Client: The target is a bacterial methylated-DNA--protein-cysteine methyltransferase.

Target sequence: MKRAIRYESRLGPMLLTAEGDVLTGVWFLGQKHFPAAPPPCGQACPGDVLDRAARQLGEYLAGRRRVFDIRLAPAGTAFQQAVWEALLAIGHGETATYGELARRIGRPRSVRAVGAAVGKNPISILIPCHRVVGADGRLTGYAGGLDKKEALLALENPPTS

Starting binder: QPYSYREMIRLIDENGLLYDYVSRFGDDADDADADADADNPEDYRNARRFFERHVLPRLRRRR

A model of the two together, with the target as the first chain:
């Protein structure tokens, strides 16, 4: 059974979806590629994957968490899933270009297709598409908007001051 | 001499514009694009127009 909750984050409202004990979606409300027919929102029981994902998102946004401990099951083609797996390898505070991602999955000539797959990431933040930037740190677009991308990157780039 | 498709895509990406480019011209790209080298003339023309409008002026200013 697909389940959903609305999560009120400090960056704005979000939709989280799950099936069984795996997270299948995380979107900012109003973002590009927001699902056309989302499941009705309910309440998560304590300990459910949706409850755990909301808590871990809260911890991450507060700067207290760098790594998520949630099983993910994003729906997509084999190519999309390869791209999303490569995104997961970009660590907290690290960045990559689309070309680097394409090379990592063995598709150095498919940068446009990699870009499309990154933009269609169904699990924002936990699959870290916000970590894809230009070569000198220039921001590129983000399905959730550049303001959210800036906030996420600033959170992950911790000056000691 | 004109830039190749791969050079234009690389420079679009490096200048932080690839998401904007893909949003215009390649939102539905999939596994079939895995080895694309712009043998499709439409892909080359789209990349060239975007590159000339949004990237090339930045390169000329950095002399």
């Amino acid at each position: 059974m697909k389940r959903a909750i609305r999560y009120e984050s400090r960056l704005g409202p979000m939709l989280l979806t799950a099936e069984g004990d795996v997270l299948t979606g995380v979107w900012f409300l109003g973002q590009k590629h927001f699902p056309a027919a989302p499941p009705p929102c309910g309440q998560a029981c304590p300990g459910d994957v949706l409850d755990r994902a909301a808590r871990q998102l809260g911890e991450y946004l507060a700067g207290r968490r760098r790594v998520f401990d949630i099983r993910l099951a994003p729906a997509g083609t084999a190519f999309q899933q390869a791209v999303w797996e490569a995104l997961l390898a970009i660590g907290h505070g690290e960045t990559a270009t689309y070309g680097e991602l394409a090379r990592r999955i063995g598709r150095p000539r498919s940068v446009r297709a990699v870009g499309a797959a990154v933009g269609k990431n169904p699990i924002s933040i936990l699959i870290p598409c916000h970590r894809v930037v230009g070569a000198d740190g220039r921001l590129t677009g983000y399905a959730g908007g550049l303001d959210k991308k800036e906030a996420l990157l600033a959170l992950e780039n911790p000056p000691t001051s | 001499q004109p830039y190749s498709y791969r050079e234009m895509i690389r420079l679009i990406d490096e200048n932080g514009l690839l998401y904007d480019y893909v949003s215009r011209f390649g939102d539905d790209a999939d596994d079939a694009d895995a080895d694309a080298d712009a043998d499709n003339p439409e892909d080359y023309r789209n990349a060239r127009r975007f590159f000339e409008r949004h990237v090339l002026p930045r390169l000329r200013r950095r002399r």

Consultant: All structures and verdicts on binding here come from computed predictions of the interface, with nothing measured.

Client: With the starting binder as the reference, how does the mutant N15V, G16N, A29I fare?

Consultant: Predicted affinity decreases sharply, and no reliable pose emerges. In the reference, the binder's Asn15 hydrogen-bonds to target Arg138, which a valine side chain cannot do. Binder Gly16 bonds to target Thr140 through its backbone, from a loop that may need glycine's flexibility, while Ala29 only grazes the target. The blame cannot be divided.

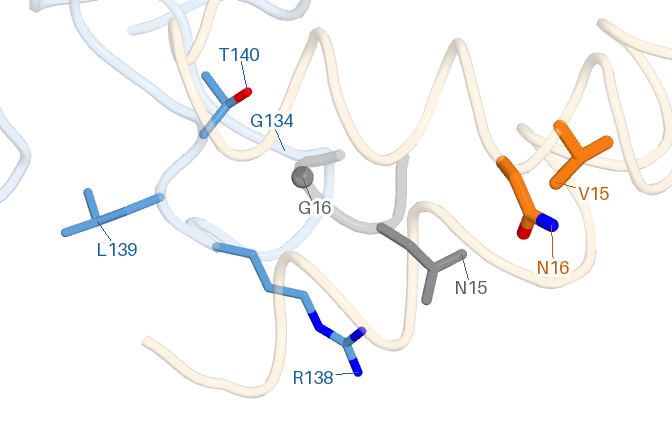
G16N and N15V overlaid on the reference pose near target Arg138 and Thr140, with old side chains gray, new ones orange and target residues blue. Only one of the repeated predictions is pictured each time, with dashes for its possible hydrogen bonds; the discussion ignores those that don't recur across predictions.

Client: What about R6I, Y19M and V22W?

Consultant: This mutant is far inferior by the score, with no dependable placement. The binder's Arg6 lay against target Arg109, Tyr19 against target Gly141 and Tyr142, and Val22 against target Arg112, Gly115 and Ala116. Tryptophan may be too large for that close fit on a target helix.

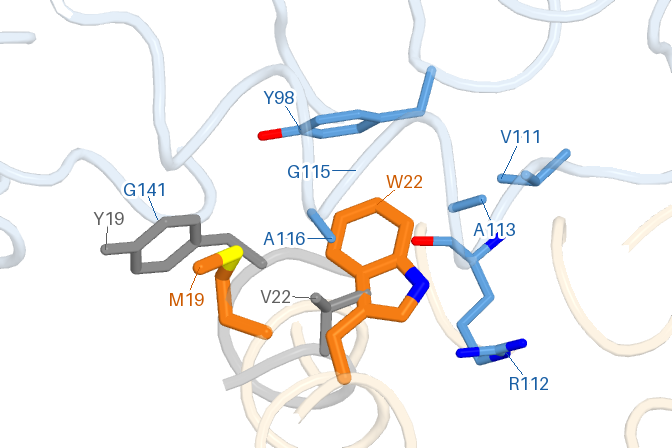
V22W and Y19M with target Arg112, Gly115, Ala116 and Gly141.

Client: And D13M with R58Y?

Consultant: The pair is predicted to be very damaging, leaving the pose uncertain. Binder Asp13 hydrogen-bonded to the backbone of target Tyr98 and Gly99, which methionine cannot readily copy. That may outweigh any relief from moving the positive charge of binder Arg58 away from target Arg138.

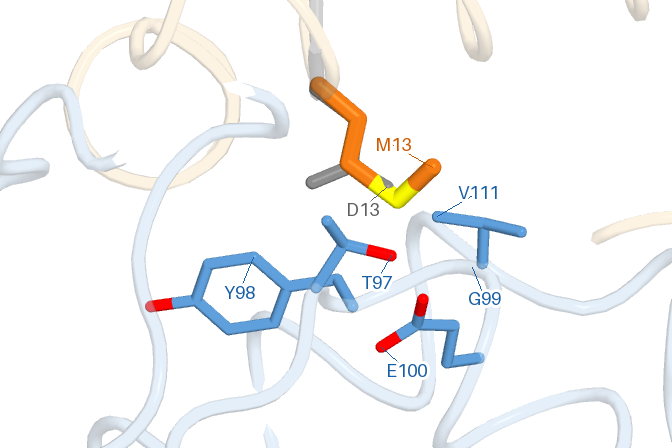
D13M superimposed on the reference pose beside target Tyr98 and Gly99.

Client: How do E14R, D31P and R62E do?

Consultant: They are predicted to destabilize the complex greatly, and the model settles on no pose. Binder Glu14 made a backbone bond with target Ala135, Asp31 rested on target Phe79, and Arg62 lay near the like-charged target Arg138. Proline might distort its loop, but these contacts reveal no clear culprit.

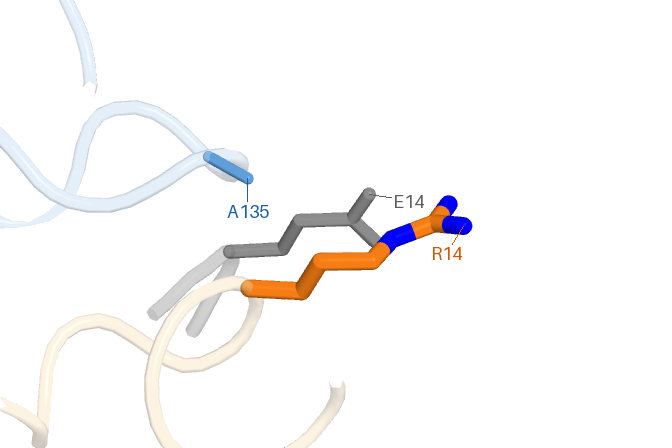
E14R beside target Ala135.

Client: What happens with D28W, D31M and A34D?

Consultant: Predicted affinity drops steeply, with no trustworthy pose. Binder Asp28 only brushed target Lys120, Asp31 touched target Phe79, and Ala34 sat against target Arg107, its backbone bonded to target Ser110. Trading two loop aspartates for large hydrophobic residues may suit this basic surface poorly.

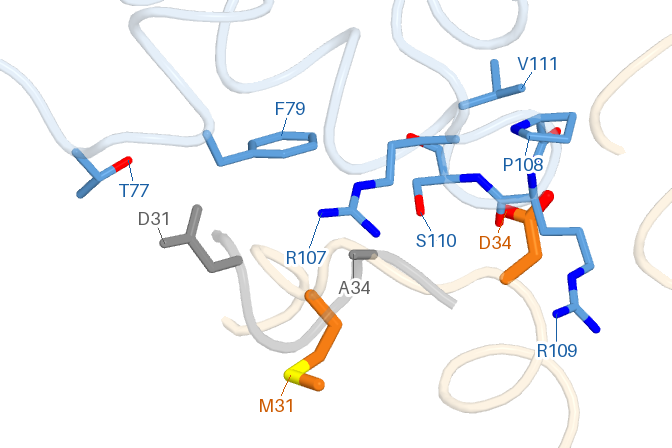
A34D and D31M placed on the reference pose near target Phe79, Arg107 and Ser110.

Client: And F25Y, A34L and D37Y?

Consultant: The mutant is inferior by the score, and its placement is unresolved. Binder Phe25 hardly reached target Arg112, whereas Ala34 and Asp37 lay against target Arg107 and Arg109, respectively. Extra bulk and a lost negative charge beside those arginines are plausible costs.

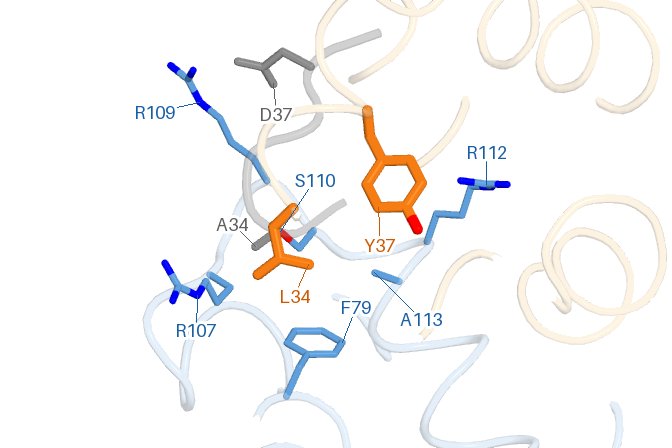
A34L and D37Y with target Arg107, Arg109 and Ser110.

Client: What do L18K and A36V do?

Consultant: Together they are predicted to be very harmful, and no convincing pose remains. Binder Leu18 nestled against target Tyr98 and Val111, so lysine would bring a charge to a hydrophobic patch. That seems a likelier cause than the swap at binder Ala36, which merely skimmed target Arg109 and Ser110.

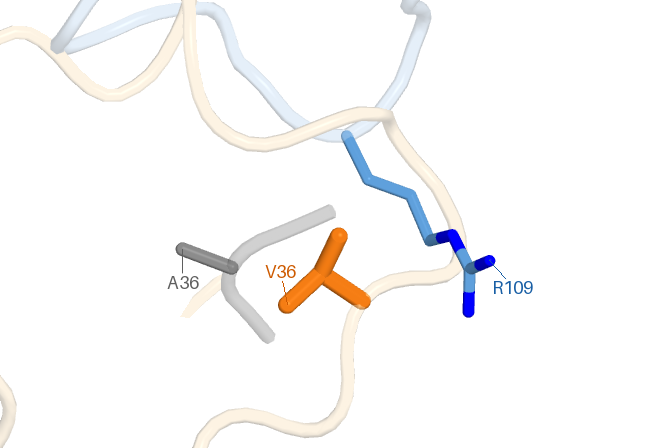
A36V overlaid on the reference pose near target Arg109.

Client: How about D27A, D33Y and D43W?

Consultant: A large decrease in affinity is predicted, without a credible pose. Binder Asp27 hydrogen-bonded to target His33 and Lys120, Asp43 formed a salt bridge with target Arg112, and Asp33 had no lasting partner. Removing so much negative charge probably weakens attraction to this positive face.

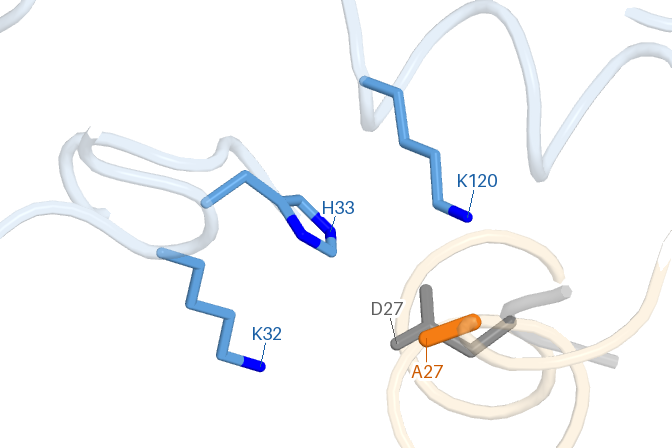
D27A with target Lys32, His33 and Lys120.

Client: And I9F, Y19F and D35Q?

Consultant: These rank far below the reference by the score, with the pose in doubt. Binder Ile9 leaned on target Val111, where phenylalanine may crowd. Binder Tyr19 and Asp35 used their backbones to bond to target Thr140 and Ser110, so the swaps need not break those bonds directly. The contacts leave the cause open.

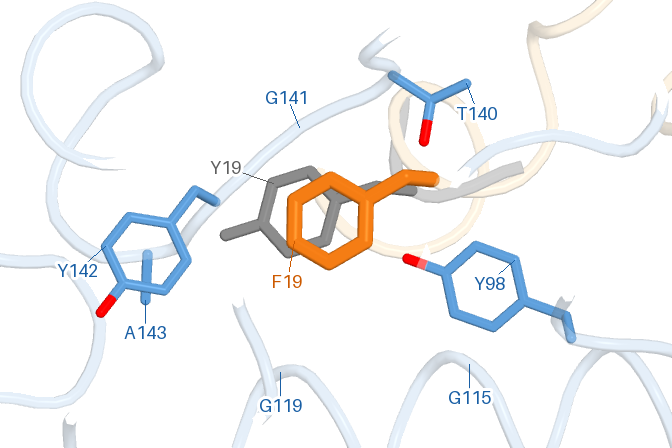
Y19F with target Thr140, Gly141 and Tyr142.

Client: What comes of V22A with D27Y?

Consultant: The complex is predicted to be strongly destabilized, and no firm pose is found. Alanine would fill less of the space binder Val22 occupied against target Arg112, Gly115 and Ala116. Tyrosine replaces the binder aspartate that bonded to target His33. Either swap could be responsible.

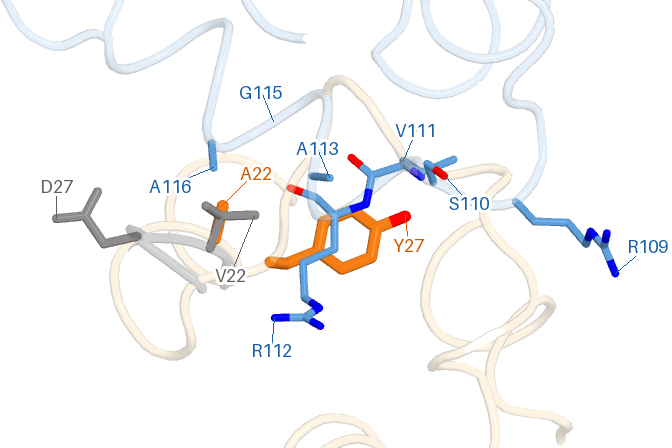
V22A and D27Y laid onto the reference pose, with target Arg112, Gly115 and Ala116.

Client: How do F25A and A34G compare?

Consultant: They are predicted to be tolerated, scoring about level, and the reference stays. Binder position 25 loses only a faint touch on target Arg112, and Gly34 makes backbone bonds to target Arg107 and Ser110. Binder Asp31 gains a salt bridge with target Arg112, while Asp27 lets go of target His33 and Lys120. Those Asp27 bonds therefore look replaceable.

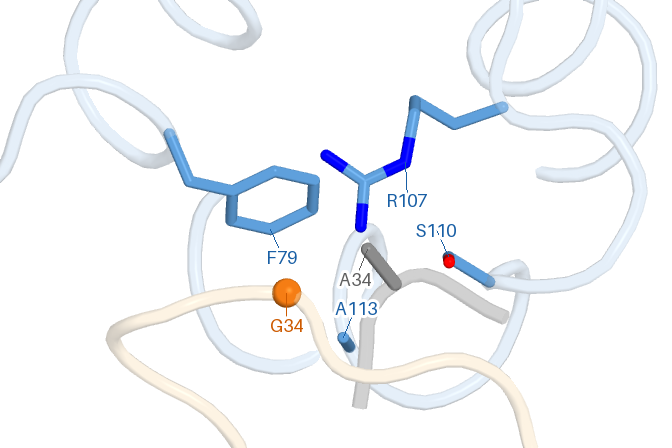
A34G with target Arg107 and Ser110.

Client: What about Y5D, Y19E and D33V?

Consultant: Predicted affinity falls a long way, and the binder has no dependable pose. Its Tyr5 hydrogen-bonded to target Arg112, while Asp33 had no regular contact. Glutamate at binder position 19 removes the ring that covered target Gly141 and Tyr142, a possible cost, though no swap is isolated.

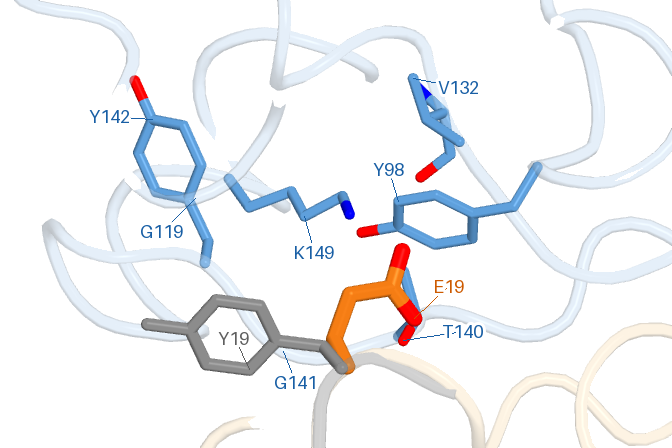
Y19E superimposed on the reference pose near target Thr140, Gly141 and Tyr142.

Client: And L18F with A34L?

Consultant: The prediction is that they are highly damaging, with no reliable placement. Both add bulk where the binder already touched: Leu18 at target Tyr98 and Val111, and Ala34 at target Arg107. Hydrophobic character may not be enough if the shape fits poorly.

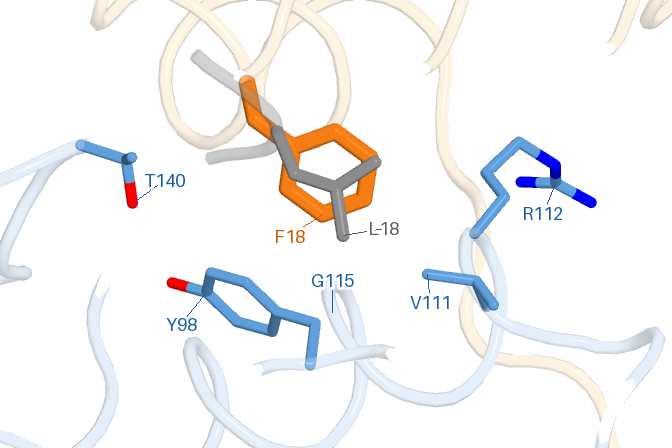
L18F with target Tyr98 and Val111.

Client: What do S23Q and D43E give?

Consultant: Predicted affinity increases, and this mutant becomes the reference. Binder Gln23 keeps serine's hydrogen bond to target Lys32. Binder Glu43 retains the salt bridge with target Arg112 and now also lies against it, while binder Asp37 gains a bridge to the same arginine. Longer reach with similar chemistry may help, though the credit is shared.

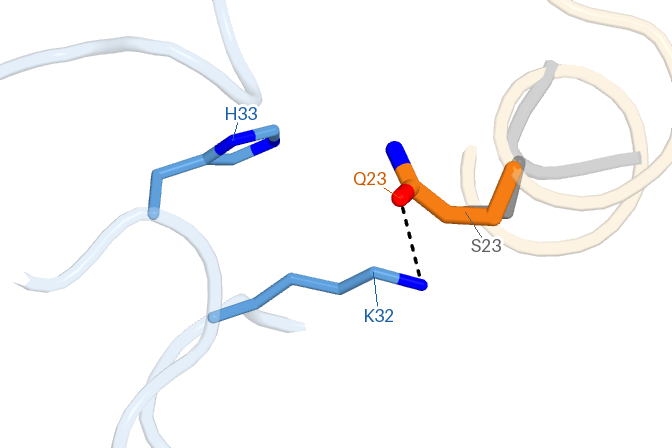
S23Q with target Lys32 and His33.

Client: On that reference, how do E14D and A34D fare?

Consultant: They are predicted to be harmful, so neither is kept. Binder Asp14 preserves the backbone bond and packing with target Ala135. Position 34, only loosely touching the target as alanine, now rests on target Arg109 and bonds to its backbone. These contacts do not explain the decline.

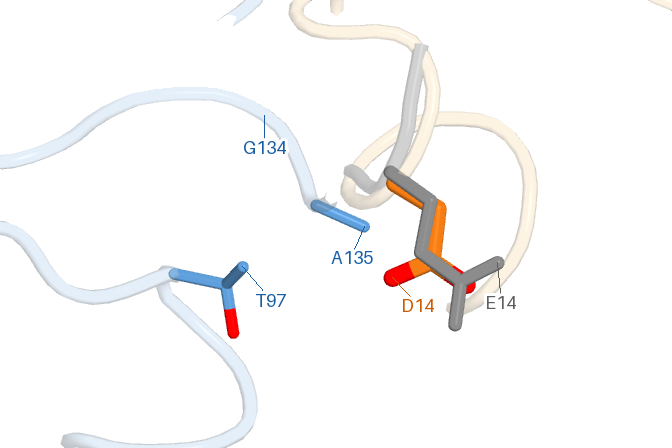
E14D with target Gly134 and Ala135.

Client: And I9L, L17F and A32E?

Consultant: This mutant is superior by the score and takes over as the reference. Binder Leu9 gives up isoleucine's packing on target Val111 and just grazes target Arg112. Binder Phe17 loses a faint touch on target Thr140, and Glu32 has no stable partner. The benefit may be indirect, since binder Ala29 now settles on target Arg112 and Ala113, and Asp31 on target Phe79.

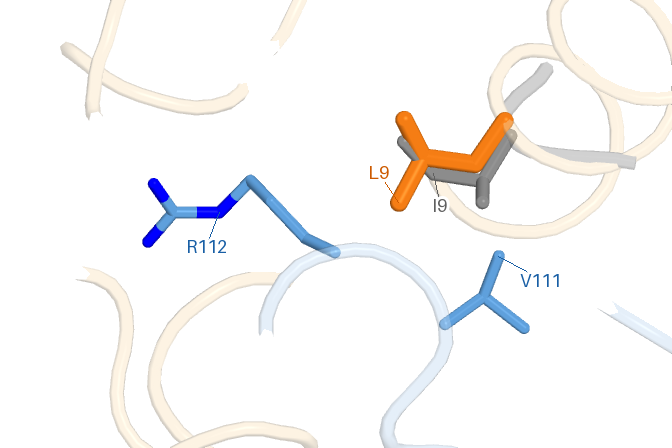
I9L with target Val111 and Arg112.

Client: What about E14L, G26A and A34D?

Consultant: They are predicted to be advantageous, and all are carried forward. Binder Leu14 keeps the backbone bond and packing with target Ala135, and Ala26 now presses on target Arg112, which Ala29 leaves. Binder Asp34 goes beyond alanine's contact with target Ser110, bonding to the backbone of target Arg109, Val111 and Arg112 and forming a salt bridge with Arg112. Elsewhere, binder Tyr5 and Leu9 engage that arginine, and Asp30 bonds to target Thr77. A34D also appeared in two inferior mutants, so its value may depend on the accompanying swaps.

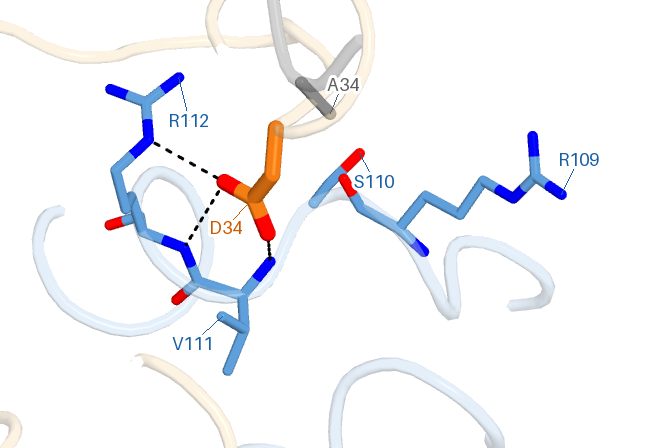
A34D with target Arg109, Ser110, Val111 and Arg112.

Client: Which design is best overall?

Consultant: That last mutant, which combines I9L, E14L, L17F, S23Q, G26A, A32E, A34D and D43E. It is far superior to the start by the score, and its interface is predicted with confidence.

Final binder: QPYSYREMLRLIDLNGFLYDYVQRFADDADDEDDDADADNPEEYRNARRFFERHVLPRLRRRR

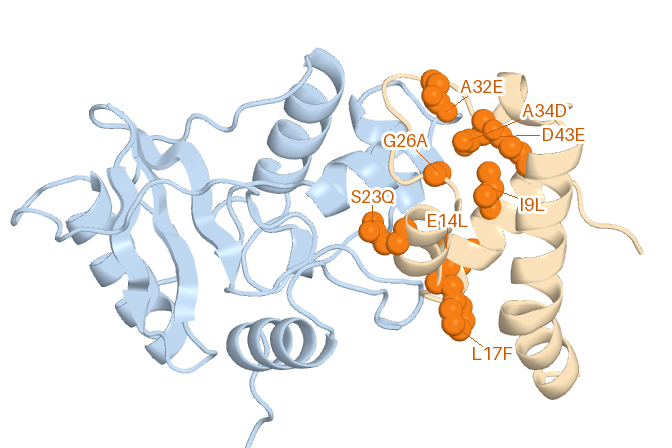
The whole final complex, with the target pale blue, the binder pale orange and side chains that differ from the start as orange spheres.

Client: So what does this target want from a binder?

Consultant: The predictions favor acidic residues facing its Arg107, Arg109 and especially Arg112. Binder Asp31, Glu32, Asp33, Asp34, Asp35 and Asp37 supply the salt bridges, while Tyr5, Leu9, Tyr21, Val22 and Ala26 also surround target Arg112. Binder Gln23 and Glu43 no longer show steady contacts in the final model.

They also favor closely fitted side chains on the binder's second helix: Leu18 on target Tyr98 and Val111, medium-sized Val22 on target Gly115 and Ala116, and aromatic Tyr19 on target Gly141 and Tyr142. Binder Asp13 offers a carboxylate to the backbone of target Tyr98 and Gly99. Binder Gly16 and position 14 bond through their backbones to target Thr140 and Ala135, with position 14 accepting acidic residues or leucine.

The predictions discourage stripping acidic residues, putting charge at binder positions 18 or 19, resizing 18 or 22, and placing leucine at 34. Every mutant combined several swaps, so these preferences remain inferences.